Q: The target is a bacterial beta-lactamase domain-containing protein.

Target sequence: MSWLNGEFPLTIETIREMVADRCDLPYGYDTGTYEFFQGTPTKVLEDGENIELGGRNIQVLHTPGHAPGHMCFWESDRGYLFTGDLVYKDTLFAYYPSTDPDAYLASLEKISELPVKKVFPAHHSLDIQPKILIRMRNAFRQLREDGKLHHGSGKFDYGDWAVWL

Starting minibinder: MREFSIAPYPIDDGVRIYVSTFYLRNDDSDRRYQSLIIELDGKTYTLFTTPDGKVRLFESKSPSFPFPLFRRSLS

In silico complex, binder last:
């Protein structure tokens, strides 16, 4: 995958080491046999664009805050929101230099307007209710009103989730 | 370097979802990459997000990219 090697900073050897170190591997799996997918991108997508995947429509939503390039994926027909690193139970990390607390709130405001029926985070429990979107938005708004929506203000706990600024 | 994924879960009949993220956050850069992988009707669709905010769609018959679809340790 030439495009991946030219744009991706890690070698196949490094990826194999990450897999060996970070994944629950099947018994007898030889990480030395892992190879990059040998294909090219079918399409490149930006904020607001839609794609059809086997009869299902997925919209790409740019939702910075956790990272500048962060994306959520929205399937409106089913009300499914795939939230990546932006929304999950446990502690949201918003204290690293690459995080942007104001953008985080703007992104939460954006996705809280969607008629979400189910949230699919990249981390932690899948037992997560759509109302958490509103709860997080309101919490971030309150932090802003209190002058605390910035790096270094600390950790704020809301029961089943928290944010570290 | 840190890397997380959720174990595959069925969301509807014949559809499985895998989520993977990883990042390089040492020193002067915090490059974050995400994969959303959807298995549907024997096909694998990967939405791979790079730090520049572009999403690349890959279509394959193999369920791996950029990492094997295994359960990861919780941390």
């Amino acid at each position: 995958m030439s495009w991946l090697n030219g744009e991706f900073p890690l070698t196949i050897e490094t990826i194999r080491e990450m897999v060996a170190d970070r994944c629950d591997l099947p018994y007898g799996y030889d990480t030395g046999t892992y190879e990059f997918f040998q294909g090219t991108p079918t399409k490149v997508l930006e904020d607001g664009e839609n794609i059809e995947l086997g009869g299902r429509n997925i919209q790409v939503l740019h939702t910075p805050g956790h990272a500048p390039g962060h994306m959520c994926f929205w399937e409106s027909d089913r009300g499914y929101l795939f939230t990546g690193d932006l929304v999950y139970k446990d502690t949201l990390f918003a204290y690293y230099p690459s995080t942007d607390p104001d953008a985080y709130l703007a992104s939460l405001e954006k996705i809280s307007e969607l008629p979400v029926k189910k949230v699919f985070p990249a981390h932690h429990s899948l037992d997560i209710q759509p109302k958490i979107l509103i709860r997080m938005r309101n919490a971030f708004r309150q932090l802003r009103e209190d002058g605390k929506l910035h790096h270094g203000s600390g950790k704020f706990d809301y029961g089943d989730w928290a944010v570290w600024l | 370097m840190r890397e997380f994924s959720i174990a595959p879960y069925p969301i509807d009949d014949g559809v499985r979802i895998y989520v993977s993220t990883f990042y390089l956050r040492n020193d002067d850069s915090d490059r974050r990459y995400q994969s959303l992988i959807i298995e549907l009707d024997g096909k694998t669709y990967t939405l791979f997000t790079t730090p520049d905010g572009k999403v690349r769609l890959f279509e394959s018959k193999s369920p791996s990219f950029p990492f094997p679809l295994f359960r990861r340790s919780l941390s």

A: All structures and outcomes here are computed predictions, not laboratory measurements.

Q: What does glutamine in place of the binder's Arg72 do?

A: The prediction is essentially unchanged, so the starting design remains the template, the best so far. Either side chain only grazes the target around Arg22 and Cys23, suggesting this helix position contributes little.

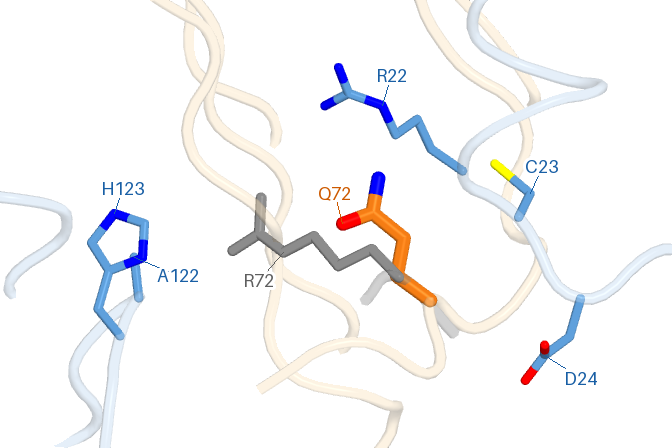
Glutamine (orange) in place of Arg72 (gray), with target residues (blue) including Arg22, Cys23 and Asp24. In every panel, a dashed line is a polar contact in that particular model; the discussion ignores those that don't recur across predictions.

Q: And lysine in place of Tyr45?

A: It is predicted to destabilize the complex severely. The binder's tyrosine rests against target Leu53 and hydrogen-bonds to the backbone of Gly54. Lysine keeps the Leu53 contact but loses the bond, and its charge probably suits that nonpolar neighbour poorly.

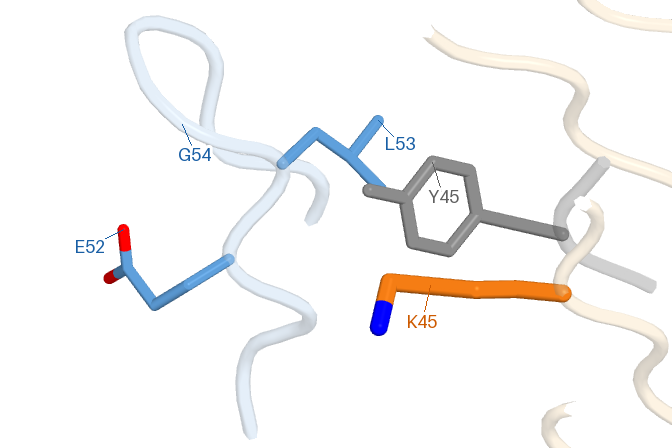
Lysine in place of Tyr45, with target Glu52, Leu53 and Gly54.

Q: What about isoleucine in place of Val55?

A: This mutant comes out far behind in the prediction, with no reliable binding arrangement. The binder's valine pairs backbone to backbone with target Leu45 and nestles among Leu45, Val60, Met71 and Phe73. That pocket may lack room for another carbon, though the mutant's contacts are too uncertain to tell.

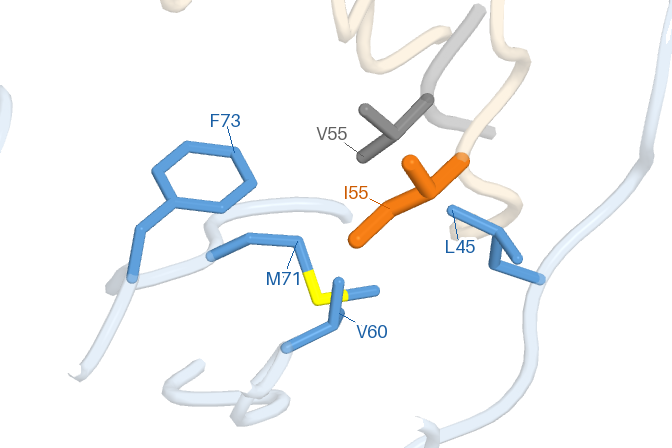
Isoleucine in place of Val55, with target Leu45, Val60, Met71 and Phe73.

Q: How does phenylalanine in place of Leu40 fare?

A: It is predicted to bind more weakly. Both side chains lie against target Gly54, so the ring adds bulk without finding a new partner. The contacts offer no clear cause for the decline.

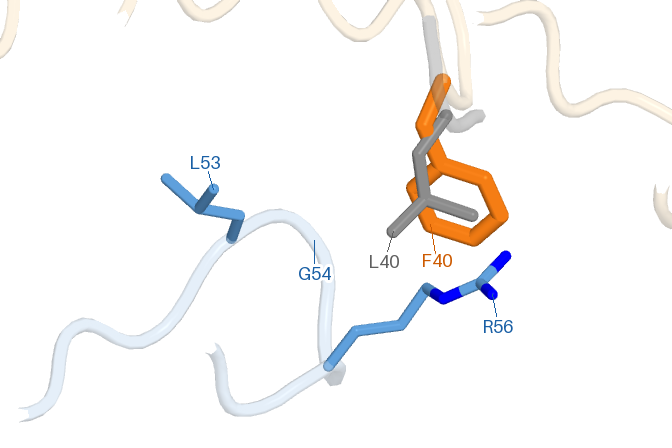
Phenylalanine in place of Leu40, with target Leu53, Gly54 and Arg56.

Q: Glutamate in place of Pro51?

A: The modelled interface holds level, and the template stays. The binder's loop only brushes target Gly69 before, and Pro68 and Gly69 after, so the charge probably sits mostly in solvent.

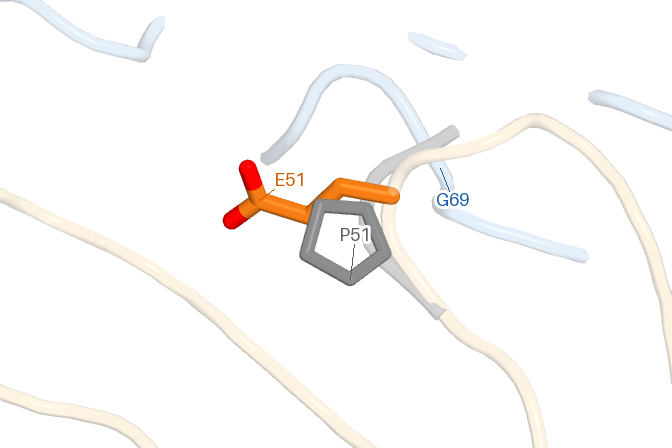
Glutamate in place of Pro51, with target Gly69.

Q: What about leucine in place of Arg31, lysine in place of Leu57 and aspartate in place of Ser64 together?

A: The modelled interface deteriorates sharply. Binder positions 31 and 64 make little target contact in either form. Lys57 retains the backbone pairing with target Thr42 and Lys43, but brings a charge against nonpolar Ile51 and Leu53. That is a plausible cause, though the substitutions are not separated.

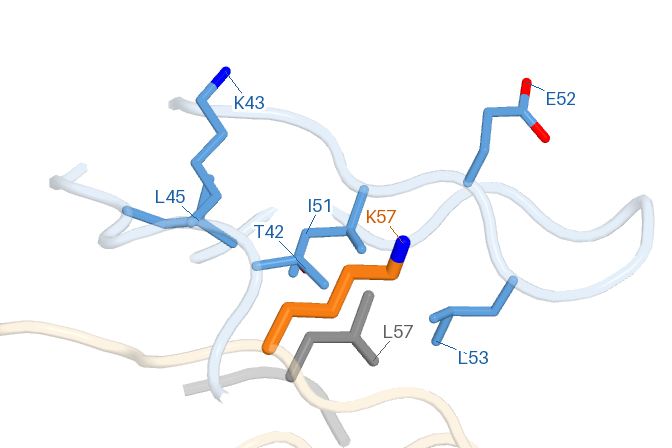
Lysine in place of Leu57, with target Thr42, Lys43, Ile51 and Leu53.

Q: And methionine in place of Leu47?

A: It ties in the prediction and is not kept. Like the binder's leucine, methionine touches target Ile51 and Phe73, and it also reaches Leu53, while some neighbouring contacts fade. This hydrophobic patch seems to accept either shape.

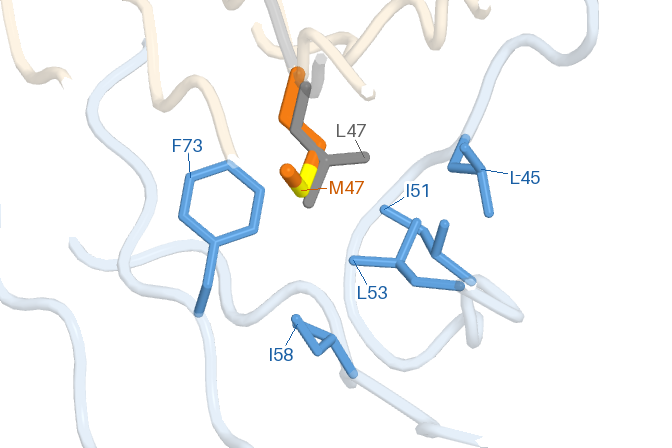
Methionine in place of Leu47, with target Ile51, Leu53 and Phe73.

Q: What does tyrosine in place of Arg32 do?

A: It is predicted to stabilize the complex, and this mutant becomes the template. The binder's arginine hydrogen-bonds to target His66 and touches His66 and Ala67. Tyrosine gives up that bond but keeps both contacts, extends to His70 and Asp85, and hydrogen-bonds to Asp85. A flat ring with a polar tip appears to suit this histidine-lined site. Binder Tyr23 also gains hydrogen bonds to target Ser98 and the His66 backbone.

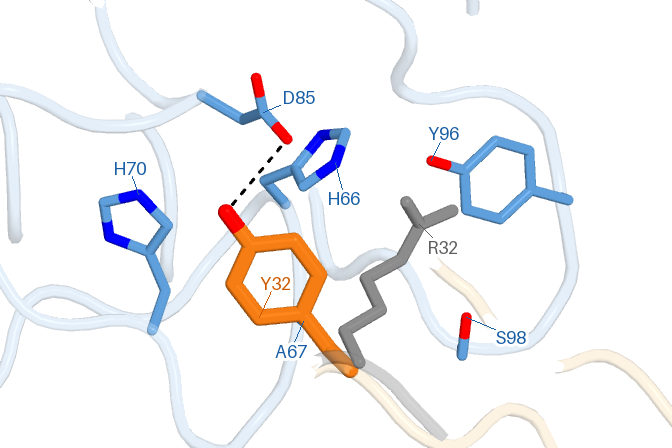
Tyrosine in place of Arg32, with target His66, Ala67, His70 and Asp85.

Q: How about alanine in place of Arg31, leucine in place of Tyr33 and glycine in place of Leu40?

A: This mutant is predicted to bind far more weakly. Binder position 31 stays peripheral. Leu33 still meets target Phe8 but lacks tyrosine's hydrogen bond to the Glu7 backbone, and Gly40 loses touch with target Gly54. Either loss could matter, as could glycine loosening the strand.

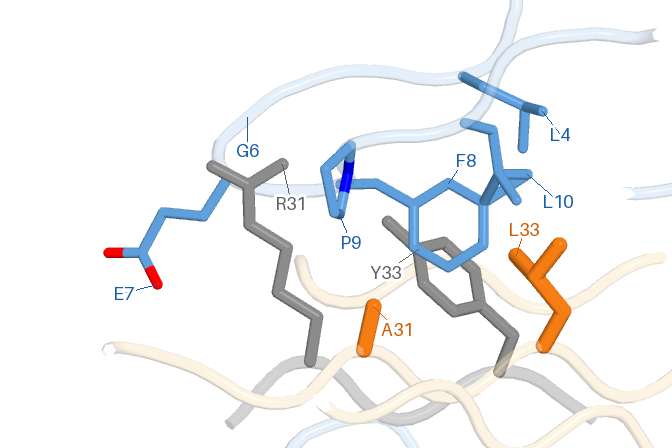
Leucine in place of Tyr33 and alanine in place of Arg31, with target Glu7, Phe8 and Pro9.

Q: Isoleucine in place of Leu36, methionine in place of Tyr45 and glutamine in place of Phe48?

A: Together they are predicted to destabilize the complex greatly. The binder's Ile36 keeps target Phe73 but loses Phe82, Met45 cannot make the hydrogen bond to Gly54, and Gln48 sets a polar group where a ring met Trp3 and Leu4. Each may contribute.

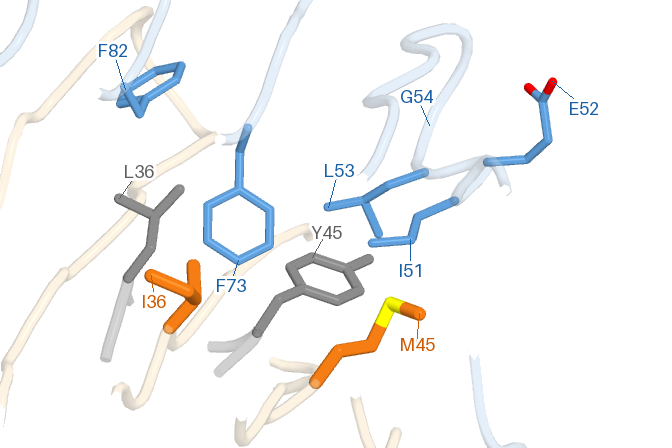
Methionine in place of Tyr45 and isoleucine in place of Leu36, with target Leu53, Gly54, Phe73 and Phe82.

Q: What about glutamate in place of Ile17, asparagine in place of Asp30 and tyrosine in place of Arg71?

A: The mutant comes out behind in the prediction. The binder's Glu17 puts a charge beside target Phe82 and no longer reaches Phe120. Asn30 loses the hydrogen bond to target Ser98, and Tyr71 abandons arginine's contact with Asp24. No single cause can be picked out.

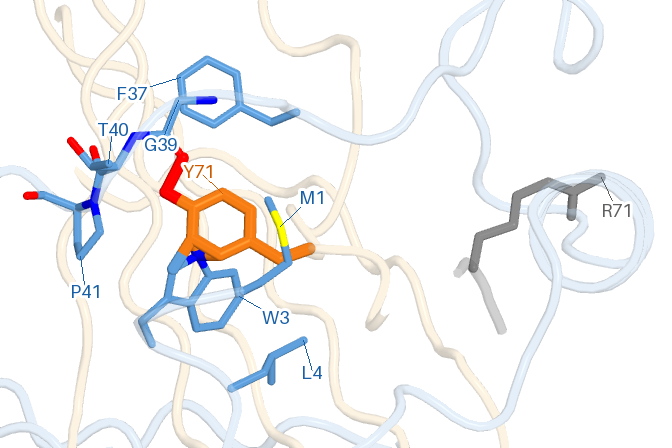
Tyrosine in place of Arg71, with the old binder laid onto the new pose and target Trp3, Leu4, Phe37 and Pro41.

Q: And valine in place of Tyr9, serine in place of Gln34 and histidine in place of Thr49?

A: The modelled interface deteriorates substantially. The binder's Val9 still touches target Phe120 and Leu126. Ser34 trades glutamine's contact and backbone hydrogen bond with target Met71 for a bond to Asp85, while the larger His49 adds His70 and a bond to the Gly69 backbone. The binder also shifts, so these bonds may come at the expense of overall fit.

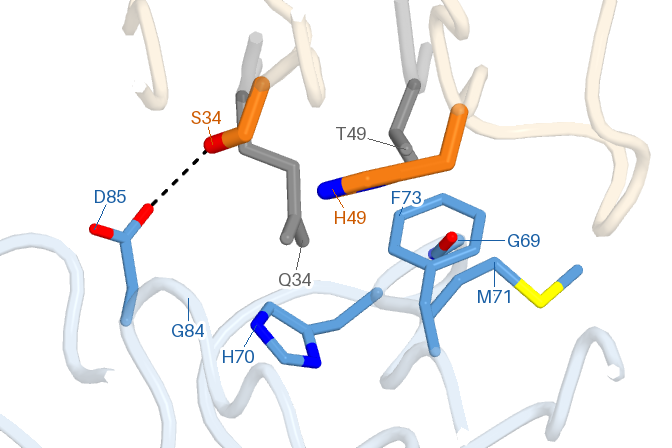
Histidine in place of Thr49 and serine in place of Gln34, with target Gly69, His70, Met71 and Asp85.

Q: Valine in place of Ser29?

A: Predicted binding is about the same, and the template is retained. Neither side chain at this binder position engages the target consistently, which probably explains it.

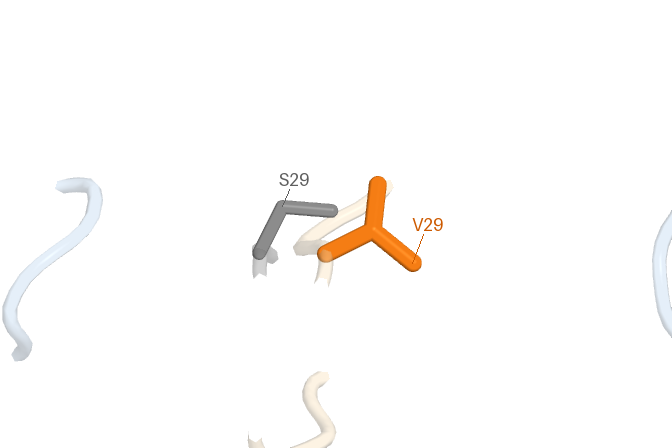
Valine in place of Ser29, with no target residue close enough to draw.

Q: How does valine in place of Tyr45 do?

A: It is predicted to bind more weakly. Valine touches target Leu53 but, like lysine and methionine, lacks the hydrogen bond to Gly54, and binder Leu57 loses packing nearby. Since valine is uncharged, the common thread appears to be losing tyrosine's ring and hydroxyl.

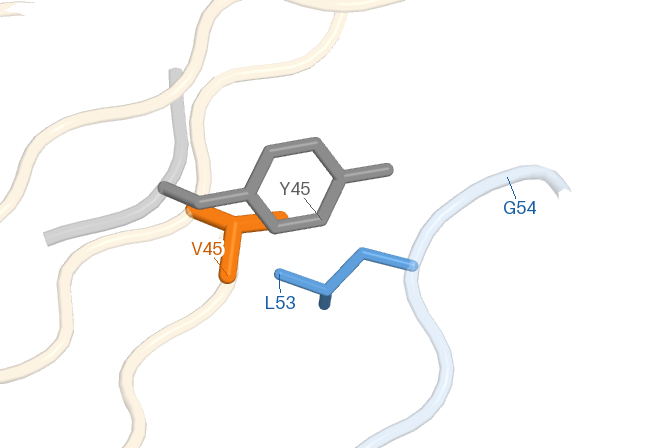
Valine in place of Tyr45, with target Leu53 and Gly54.

Q: What about isoleucine in place of Tyr9, glycine in place of Ile17 and leucine in place of Phe70?

A: This mutant comes out ahead in the prediction and becomes the template. The binder's Ile9 keeps target Phe120 and Leu126 and adds Phe82, while Gly17 gives up isoleucine's contacts with Phe82 and Phe120. Ile9 may be filling the vacated space. Leu70 settles against target Arg22, which phenylalanine only skimmed. The credit belongs to the set as a whole.

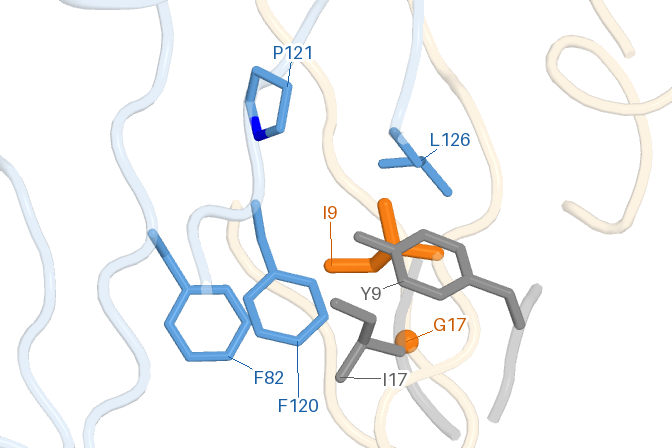
Isoleucine in place of Tyr9 and glycine in place of Ile17, with target Phe82, Phe120 and Leu126.

Q: And valine in place of Leu40, lysine in place of Leu47 and glycine in place of Ser64?

A: They are predicted to destabilize the complex drastically, leaving the binder's placement uncertain. In the template, Leu40 touches target Gly54 and Arg56, Leu47 meets Phe73, and Ser64 has no regular partner. Burying lysine by Phe73 could be costly, but that is conjecture.

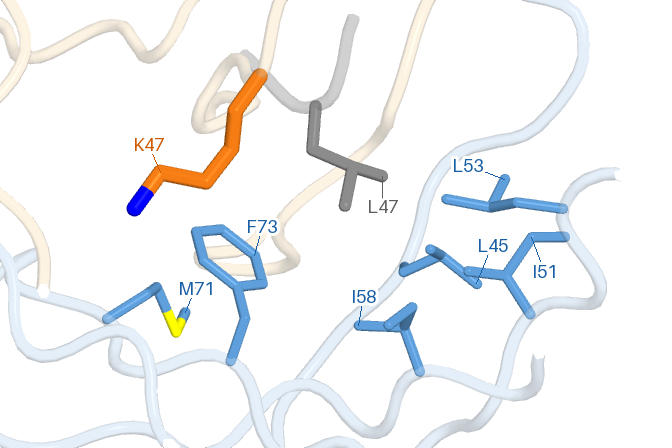
Lysine in place of Leu47, laid onto the earlier design's pose, with target Ile51, Leu53 and Phe73.

Q: Leucine in place of Ile9, isoleucine in place of Leu57 and isoleucine in place of Phe65?

A: The modelled interface neither improves nor deteriorates appreciably, so the template stands. The binder's Leu9 keeps target Phe82 and Phe120 but loses Leu126. Ile57 preserves the backbone pairing and Ile51 contact, exchanging packing against Thr42 and Leu53 for Lys43 and Leu45. Ile65 gains a firmer contact with target Tyr34. These nonpolar swaps may be harmless or may offset one another.

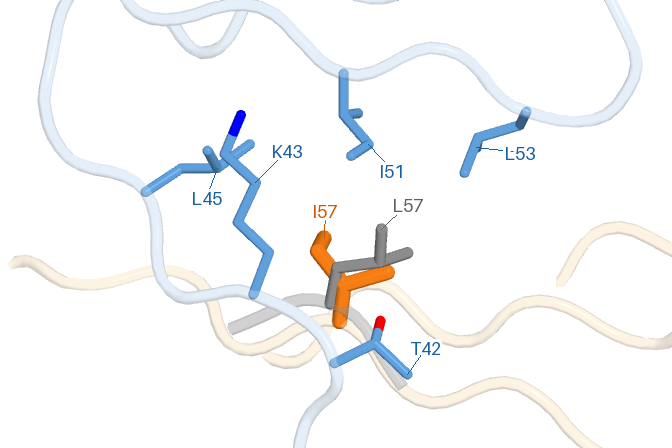
Isoleucine in place of Leu57, with target Thr42, Lys43, Leu45, Ile51 and Leu53.

Q: Which design is best overall?

A: The template carrying Ile9, Gly17, Tyr32 and Leu70, which is predicted to bind far more tightly than the start and has a confidently modelled interface.

Final sequence: MREFSIAPIPIDDGVRGYVSTFYLRNDDSDRYYQSLIIELDGKTYTLFTTPDGKVRLFESKSPSFPFPLLRRSLS

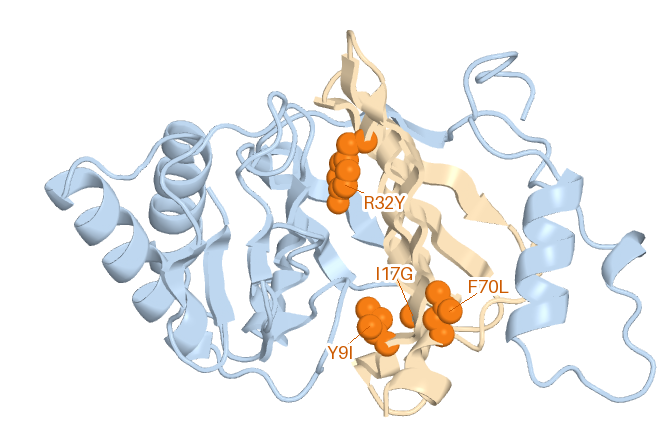
The final complex, with the target pale blue, the binder pale orange and side chains that differ from the start as orange spheres.

Q: What does this target want from a binder?

A: The predictions favor a strand pairing with target Thr42, Lys43 and Leu45, backed by well-fitted nonpolar side chains. On the binder, that means valine at 55, leucine or methionine at 47, and leucine or isoleucine at 57. Position 40 does best with leucine, and an aliphatic residue at 9, paired with Gly17, suits target Phe82 and Phe120.

They also favor tyrosines that both pack and hydrogen-bond: binder Tyr32 with target Asp85, and Tyr45 with the Gly54 backbone. Binder Asp12 keeps salt bridges to target Arg56 and Arg78, though its importance is untested.

The predictions argue against extra bulk at binder positions 40 and 55, replacing Tyr45 and, less certainly, charges at 17, 47 and 57. Peripheral positions 29, 51 and 72 accept the substitutions tried but gain nothing from them.